User: The target is a DUF433 domain-containing protein from Bacteroidota: MKSVILIQVMSNQLLTISPEVLGGTPVFFNTRVPVKNLFDYLKGGDSLKDFLTDFPSVSKEQALKVLSLAENILTINPANEAAA
The starting binder is a nanobody: DVQLVESGGGLVQPGGSLRLSCAYSGSTSSINAMDWYRQAPGKERELVAGIHIQRRGYADSTNYADSVKGRFTISRDSAKNTVYLQMNSLKPEDTAVYYCNAVLDYRGGYDEYWGQGTQVTVSS

Modelled complex:
């Protein structure tokens, strides 16, 4: 599971995870912005637009793709997973 | 542009402590990370510690190289535009030039700025 998700993240150019980039903190692809920052904003009541304004190196498309990945992971139906 | 000035380096005995400072100035509102790197003679520059600067009052977060965890602490005083590296329990292998780095976030990318470095020597 983890290896397949990591391969999908890397092949879709969603994240960069490298010890040379902020000590291996996952960042949006080709940025130095931690993915955690987006979730801090949303959990703190700030909008996606607020996040994109404050971290302009991240595109709306990148942020939405990361949110979609999280949605897909969280909405996996165990019955469908077993049937597959 | 961002200017970075490191200070606080020097000669210290093994087991001793030093605190490095990195004062930053210029167009600093776009800084999203500040890091300390070090380079010993004949070695490649390596990340020591980093701080991810948050906005809107969200907490900064930190990371450390394995070799310094538990001994070094990075912190930020935003009122003084300064990042610190507290180095405790220093060892001879910590001897290096220490560099401050700032990462500025822009539409379409980021820029990095480097200080000139400050020498830390750990020797009997």
């Amino acid at each position: 599971m983890k290896s397949v998700i990591l391969i999908q993240v890397m092949s879709n150019q969603l994240l960069t995870i490298s010890p040379e980039v902020l000590g291996g903190t996952p960042v949006f692809f080709n940025t130095r912005v931690p993915v955690k920052n987006l979730f801090d904003y949303l959990k703190g009541g700030d909008s996606l637009k607020d996040f994109l304004t404050d971290f302009p190196s991240v595109s709306k498309e990148q942020a939405l793709k990361v949110l979609s990945l999280a949605e897909n992971i969280l909405t996996i139906n165990p019955a469908n997973e077993a049937a597959a | 542009d961002v200017q970075l000035v490191e200070s606080g380096g020097g000669l210290v005995q093994p087991g001793g402590s030093l605190r490095l400072s990195c004062a930053y100035s210029g167009s600093t509102s776009s800084i999203n990370a500040m890091d300390w790197y070090r380079q010993a003679p004949g070695k490649e520059r390596e990340l020591v510690a980093g701080i991810h600067i948050q906005r809107r009052g969200y907490a900064d977060s930190t990371n450390y190289a394995d070799s310094v965890k538990g001994r070094f602490t990075i912190s930020r005083d935003s009122a003084k535009n300064t990042v610190y590296l507290q180095m405790n329990s220093l060892k001879p292998e910590d001897t290096a030039v220490y560099y401050c780095n700032a990462v500025l976030d822009y539409r379409g990318g980021y820029d990095e700025y480097w200080g000139q470095g400050t020498q830390v020597t750990v020797s009997s």
How does it sit?

Model: With each chain numbered sequentially, the binder's CDR2 lies against a helical, acidic patch: its Gln54, Arg56 and Tyr58 reach target Asn37, Asp40, Tyr41, Asp46, Asp50 and Asp54. CDR1 and CDR3 meet target loops around Arg32 and Phe55 to Ser57, while the framework touches target Leu22. All structures and effects on binding here are computed, and none has been checked by experiment.

User: What do the binder mutations Tyr58Phe and Arg107Pro do?

Model: The variant scores below the starting design, our incumbent. Binder Tyr58, in CDR2, hydrogen-bonds to target Asp46 and the Tyr41 backbone. Phenylalanine lacks the hydroxyl and loses those bonds, a plausible cost, though Pro107 in CDR3, now against target Pro56, could contribute.

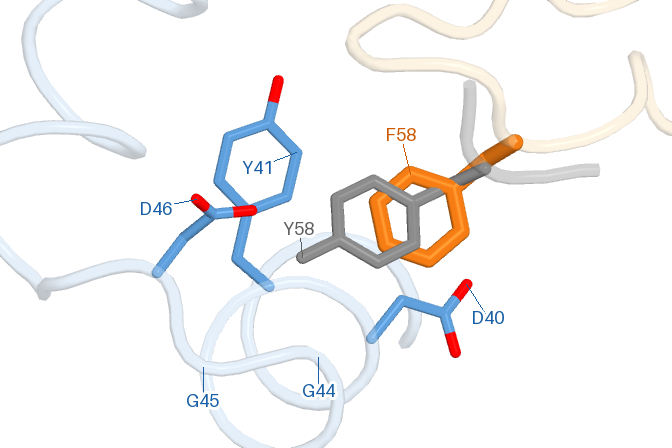
Tyr58Phe near target Asp40, Tyr41 and Asp46, with the old side chain gray, the new one orange and target residues blue. Only one of the repeated predictions is pictured each time, with dashes for its possible hydrogen bonds; a bond that most other predictions lack is treated as absent in the text.

User: And Tyr58Leu with Arg107Leu?

Model: It ranks lower. Leucine cannot reproduce the tyrosine's hydrogen bonds, but the modelled placement is too uncertain to read contacts from.

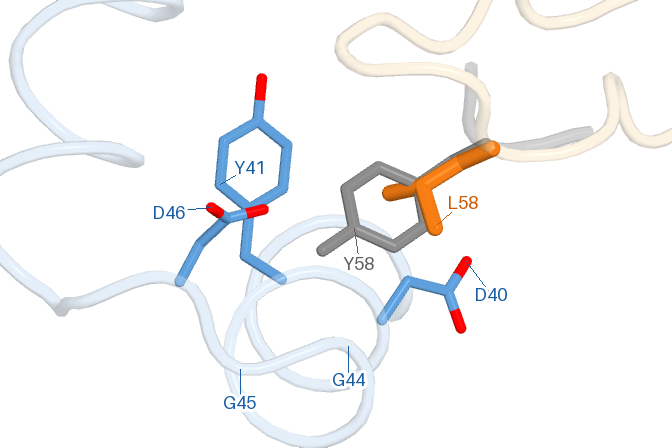
Tyr58Leu beside target Asp40, Tyr41 and Asp46.

User: What about Tyr58His alone?

Model: It scores level with the incumbent, which stays. Histidine gives up some packing but still rests on target Tyr41 and hydrogen-bonds to Asp46, suggesting that a ring with a polar group suits this spot.

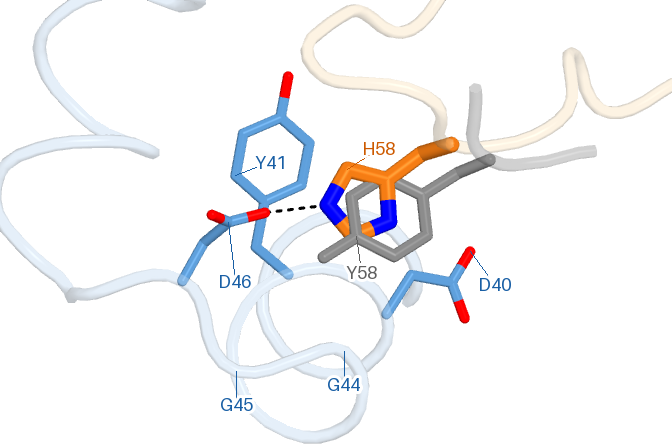
Tyr58His with target Tyr41 and Asp46.

User: How does Tyr58Thr with Tyr106Arg fare?

Model: It underperforms in silico. Threonine may be too short to reach target Asp46, and Tyr106 in CDR3 originally bonds to target Ser57 through its backbone. No reliable pose emerges, so the cause stays open.

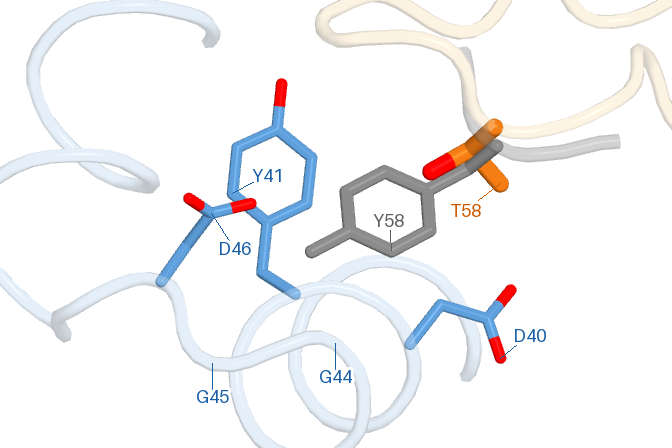
Tyr58Thr near target Asp40, Tyr41 and Asp46.

User: What happens with Asn32Ile and Ala33Asp in CDR1?

Model: Predicted affinity increases, and this variant becomes the incumbent. Binder Ile32 trades the asparagine's hydrogen bond to the target Arg32 backbone for packing on that residue, while still touching target Phe55. Where alanine only grazed target Leu22, Asp33 forms a salt bridge with target Arg32. Either mutation could be responsible.

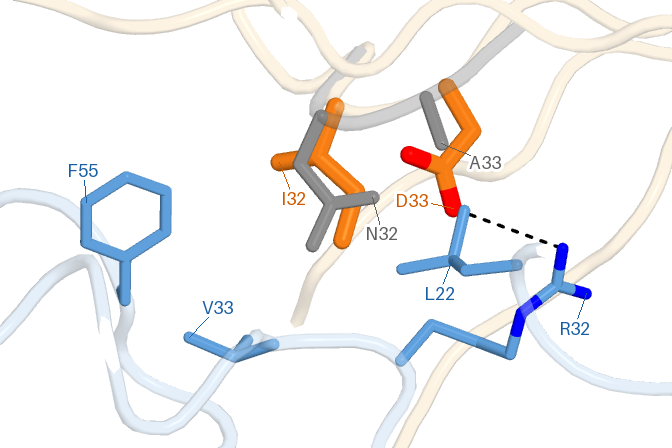
Asn32Ile and Ala33Asp among target Leu22, Arg32, Val33 and Phe55.

User: And Val103Tyr in CDR3?

Model: This outperforms the incumbent in silico and is carried forward. Both side chains pack on target Arg32, but an aromatic ring probably offers the arginine's flat, charged end a better surface. Binder Asp33 also settles against that arginine.

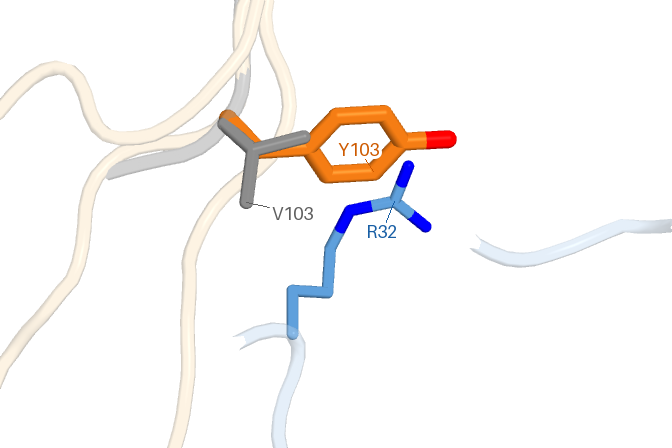
Val103Tyr beside target Arg32.

User: What if Tyr58His is paired with Tyr106Leu?

Model: The pair is inferior by the score. This time binder His58 touches only target Asp40, without the Asp46 bond, while Leu106 makes a backbone bond to target Ser57. Histidine was neutral earlier, so the leucine or the changed background may matter.

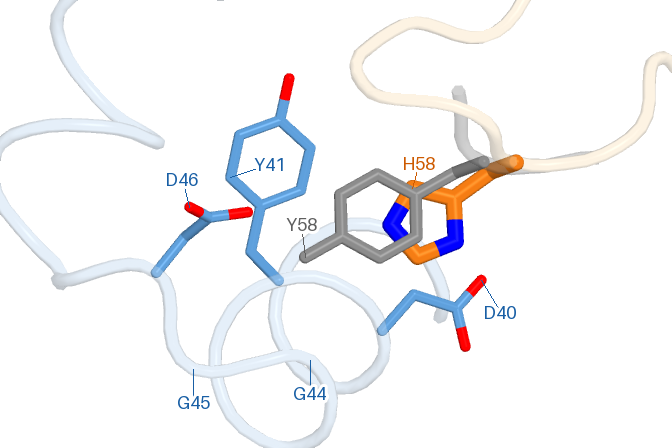
Tyr58His near target Asp40, Tyr41 and Asp46.

User: How about His52Tyr with Asp105Asn?

Model: It ranks far lower. In CDR2, Tyr52 keeps histidine's hydrogen bond to target Asn37 and extends to Val33 and Phe55. In CDR3, Asn105 keeps aspartate's bonds to target Ser57. Binder Asp33 loses its packing on target Arg32, but the contacts hardly explain so large a drop.

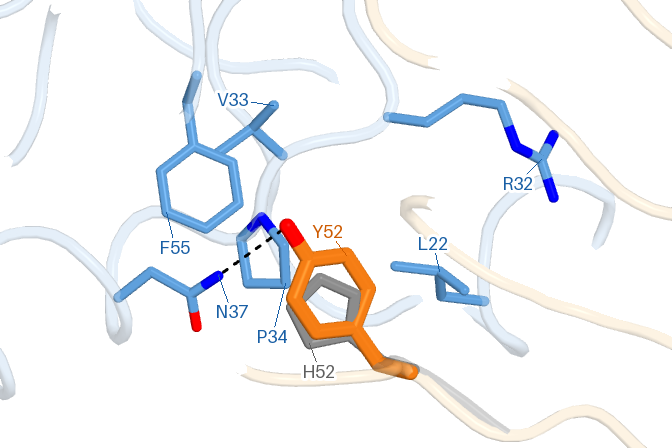
His52Tyr among target Leu22, Pro34, Asn37 and Phe55.

User: What does Arg56Tyr do?

Model: Predicted affinity decreases sharply. Binder Arg56 forms salt bridges with target Asp46, Asp50 and Asp54, whereas tyrosine retains only the packing on Tyr41. That acidic cluster appears to need a positive partner.

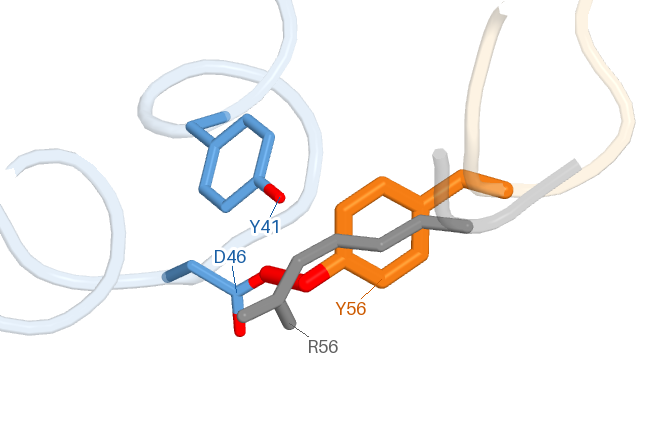
Arg56Tyr near target Tyr41 and Asp46, with the old binder laid onto the new pose.

User: And Ile32Val?

Model: The ranking is essentially unchanged, and isoleucine stays. The smaller valine lets go of target Arg32 but still packs on Phe55, so that extra reach seems dispensable.

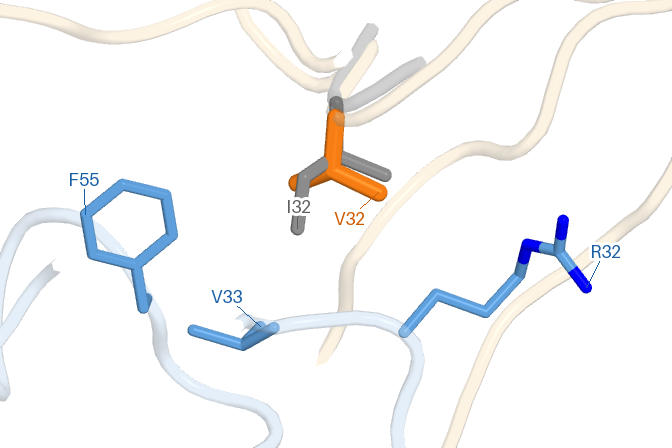
Ile32Val with target Arg32, Val33 and Phe55.

User: What comes of Asp105Ile with Tyr110Ala?

Model: The variant scores far below the incumbent. Binder Ile105 cannot make aspartate's side-chain hydrogen bonds to target Ser57, and Ala110 abandons the tyrosine's packing on target Thr31 and Arg32. CDR3 thus loosens at separate sites, and their shares of the loss are unknown.

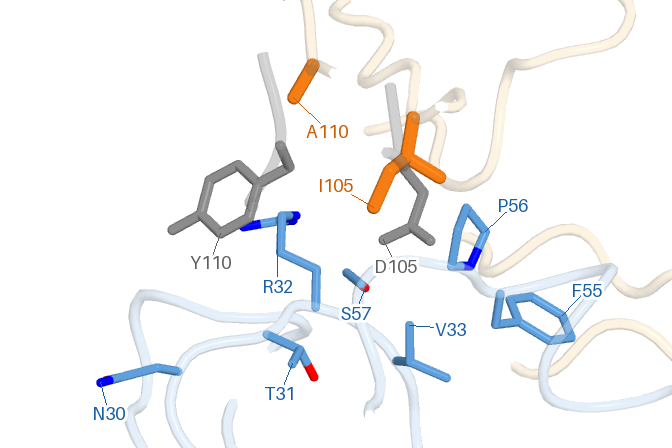
Asp105Ile and Tyr110Ala with target Thr31, Arg32 and Ser57.

User: And Asp33Phe with Arg55Phe?

Model: It underperforms badly in silico. Binder Phe33 still touches target Leu22 but loses the salt bridge to target Arg32, as does nearby binder Asp35. The phenylalanine at binder position 55 packs on target Asp54 and Phe55 as arginine did, but brings no positive charge to this acidic region. Both charge losses may count.

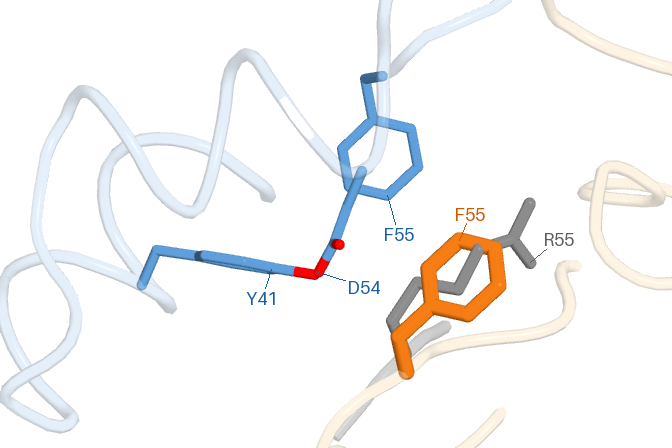
Arg55Phe near target Tyr41, Asp54 and Phe55.

User: What about Asp105Gln with Tyr106Glu?

Model: It ties with the incumbent and is not adopted. Binder Gln105 still hydrogen-bonds to target Ser57 and adds a bond to the Asp54 backbone, while position 106 makes little contact before or after. Hydrogen bonding at 105 may matter more than charge.

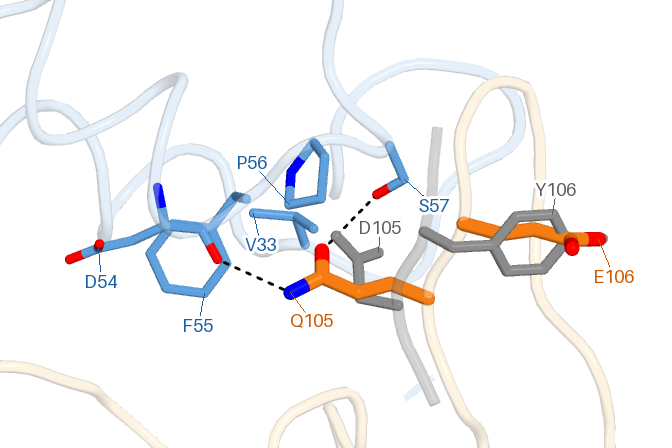
Asp105Gln and Tyr106Glu near target Asp54, Phe55, Pro56 and Ser57.

User: How does Arg56Lys compare?

Model: Predicted affinity holds steady, and arginine is retained. Lysine keeps a salt bridge only to target Asp54, but packs on Tyr41, Asp46 and Asp50. Set against the tyrosine result, this suggests that a long, positive side chain matters more than arginine's exact geometry.

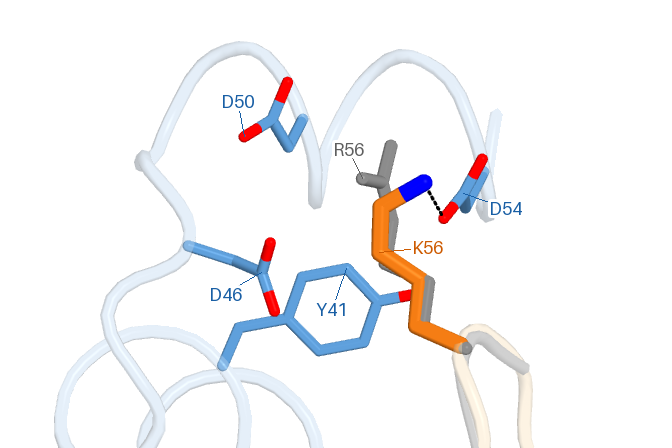
Arg56Lys among target Tyr41, Asp46, Asp50 and Asp54.

User: And Asp105Ala by itself?

Model: It ranks below the incumbent. Alanine loses the hydrogen bonds to target Ser57 and only brushes it, while binder Ile32 slips off target Phe55. This isolated mutation supports keeping a polar side chain at 105.

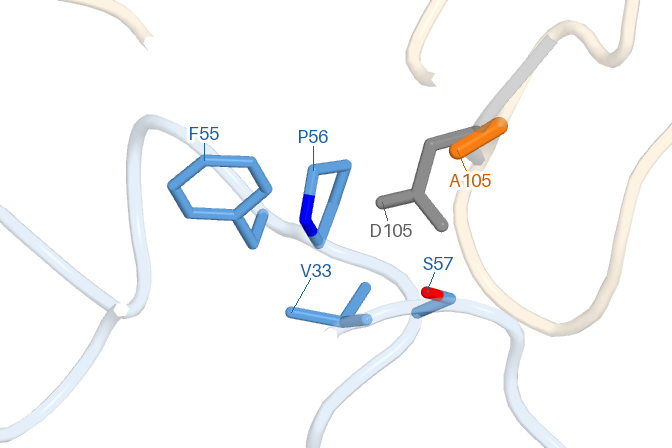
Asp105Ala beside target Phe55, Pro56 and Ser57.

User: What do Asp35Gln and Tyr110Trp do together?

Model: They are superior by the score, making a new incumbent. Binder Gln35, in CDR1, gives up aspartate's salt bridge to target Arg32. Trp110 keeps the tyrosine's packing on target Thr31 and Arg32 and extends it to Asn30. The broader ring is a plausible source of the gain, though neither mutation appears alone.

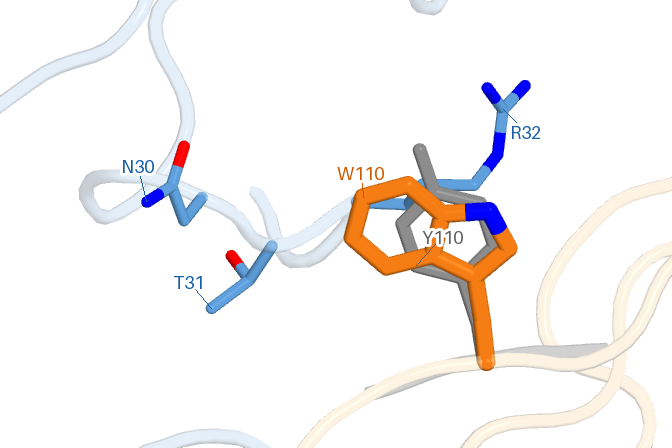
Tyr110Trp against target Asn30, Thr31 and Arg32.

User: How about Asp33Tyr with Gly108Asn?

Model: Predicted affinity decreases. Binder Tyr33 keeps contact with target Leu22 but forfeits the salt bridge to Arg32, and binder His52 loses its bond to target Asn37. Asn108 in CDR3 makes no lasting contact, though replacing a glycine could constrain the loop.

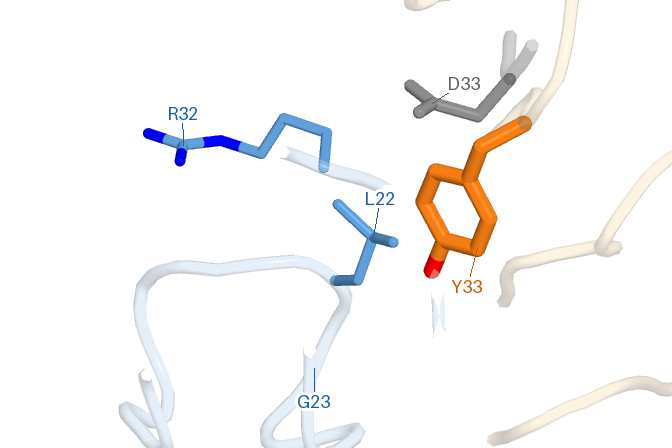
Asp33Tyr near target Leu22, Gly23 and Arg32.

User: And His52Tyr with Tyr58Gly?

Model: The result is far inferior by the score. Binder Tyr52 preserves histidine's contacts, but Gly58 loses all the packing on target Asp40, Tyr41 and Gly44, along with the hydrogen bonds. That seems the obvious cost, yet His52Tyr also appears in an earlier large drop and cannot be cleared.

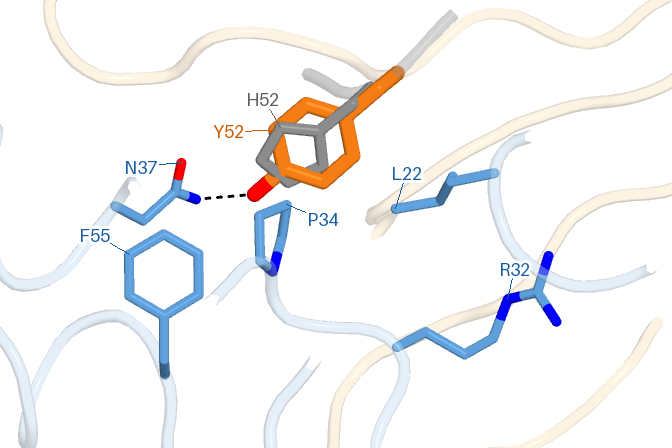
His52Tyr with target Leu22, Pro34 and Asn37.

User: What about Asp33Tyr with Gln54Ser?

Model: It scores well below the incumbent. The salt bridge from binder position 33 to target Arg32 goes again, and serine appears too short for glutamine's hydrogen bonds to target Asn37 and Asp40. The drop exceeds that of the other Asp33Tyr variant, hinting that binder Gln54 matters, although the accompanying mutations differ.

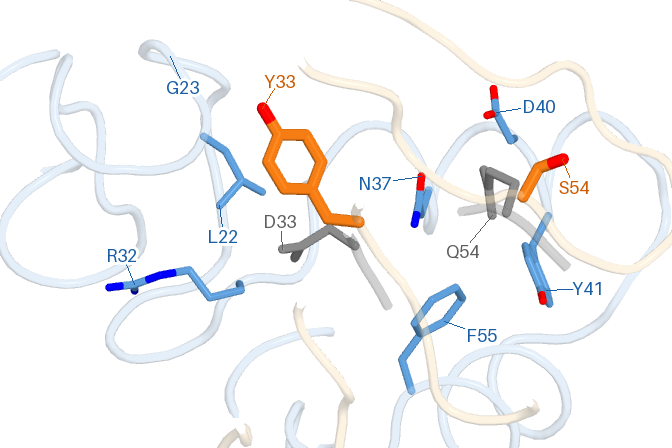
Asp33Tyr and Gln54Ser with target Leu22, Arg32, Asn37 and Asp40.

User: Which design comes out best overall?

Model: The one carrying Asn32Ile, Ala33Asp, Asp35Gln, Val103Tyr and Tyr110Trp. It ranks far above the start, and its interface is predicted with confidence.
Its sequence is: DVQLVESGGGLVQPGGSLRLSCAYSGSTSSIIDMQWYRQAPGKERELVAGIHIQRRGYADSTNYADSVKGRFTISRDSAKNTVYLQMNSLKPEDTAVYYCNAYLDYRGGWDEYWGQGTQVTVSS

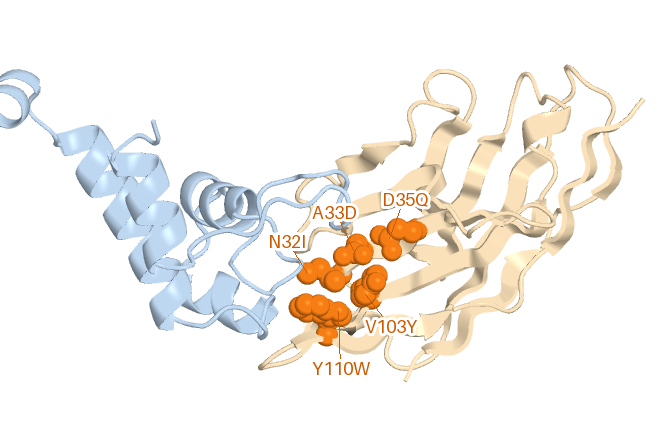
The final complex, with the target pale blue, the binder pale orange and side chains that differ from the start as orange spheres.

User: So what does this target want from a binder?

Model: At the acidic patch, the predictions favor arginine or lysine at binder position 56 and a polar ring at 58, most dependably tyrosine, reaching target Tyr41 and Asp46. Binder His52 and Gln54 supply hydrogen bonds around target Asn37 and Asp40, with binder Arg55 beside target Asp54.

Around target Arg32, they favor an aspartate at binder position 33 and broad aromatics, Tyr103 and Trp110. A branched hydrophobic residue at binder position 32 suits target Phe55, and a hydrogen-bonding side chain at 105 suits target Ser57.

They disfavor losing the positive charge at binder position 56 or putting a nonpolar residue at 105. On evidence from paired mutations only, they also argue against aromatics at 33, tyrosine at 52, phenylalanine at 55, a nonpolar residue at 58, and small side chains at 54, 58 or 110.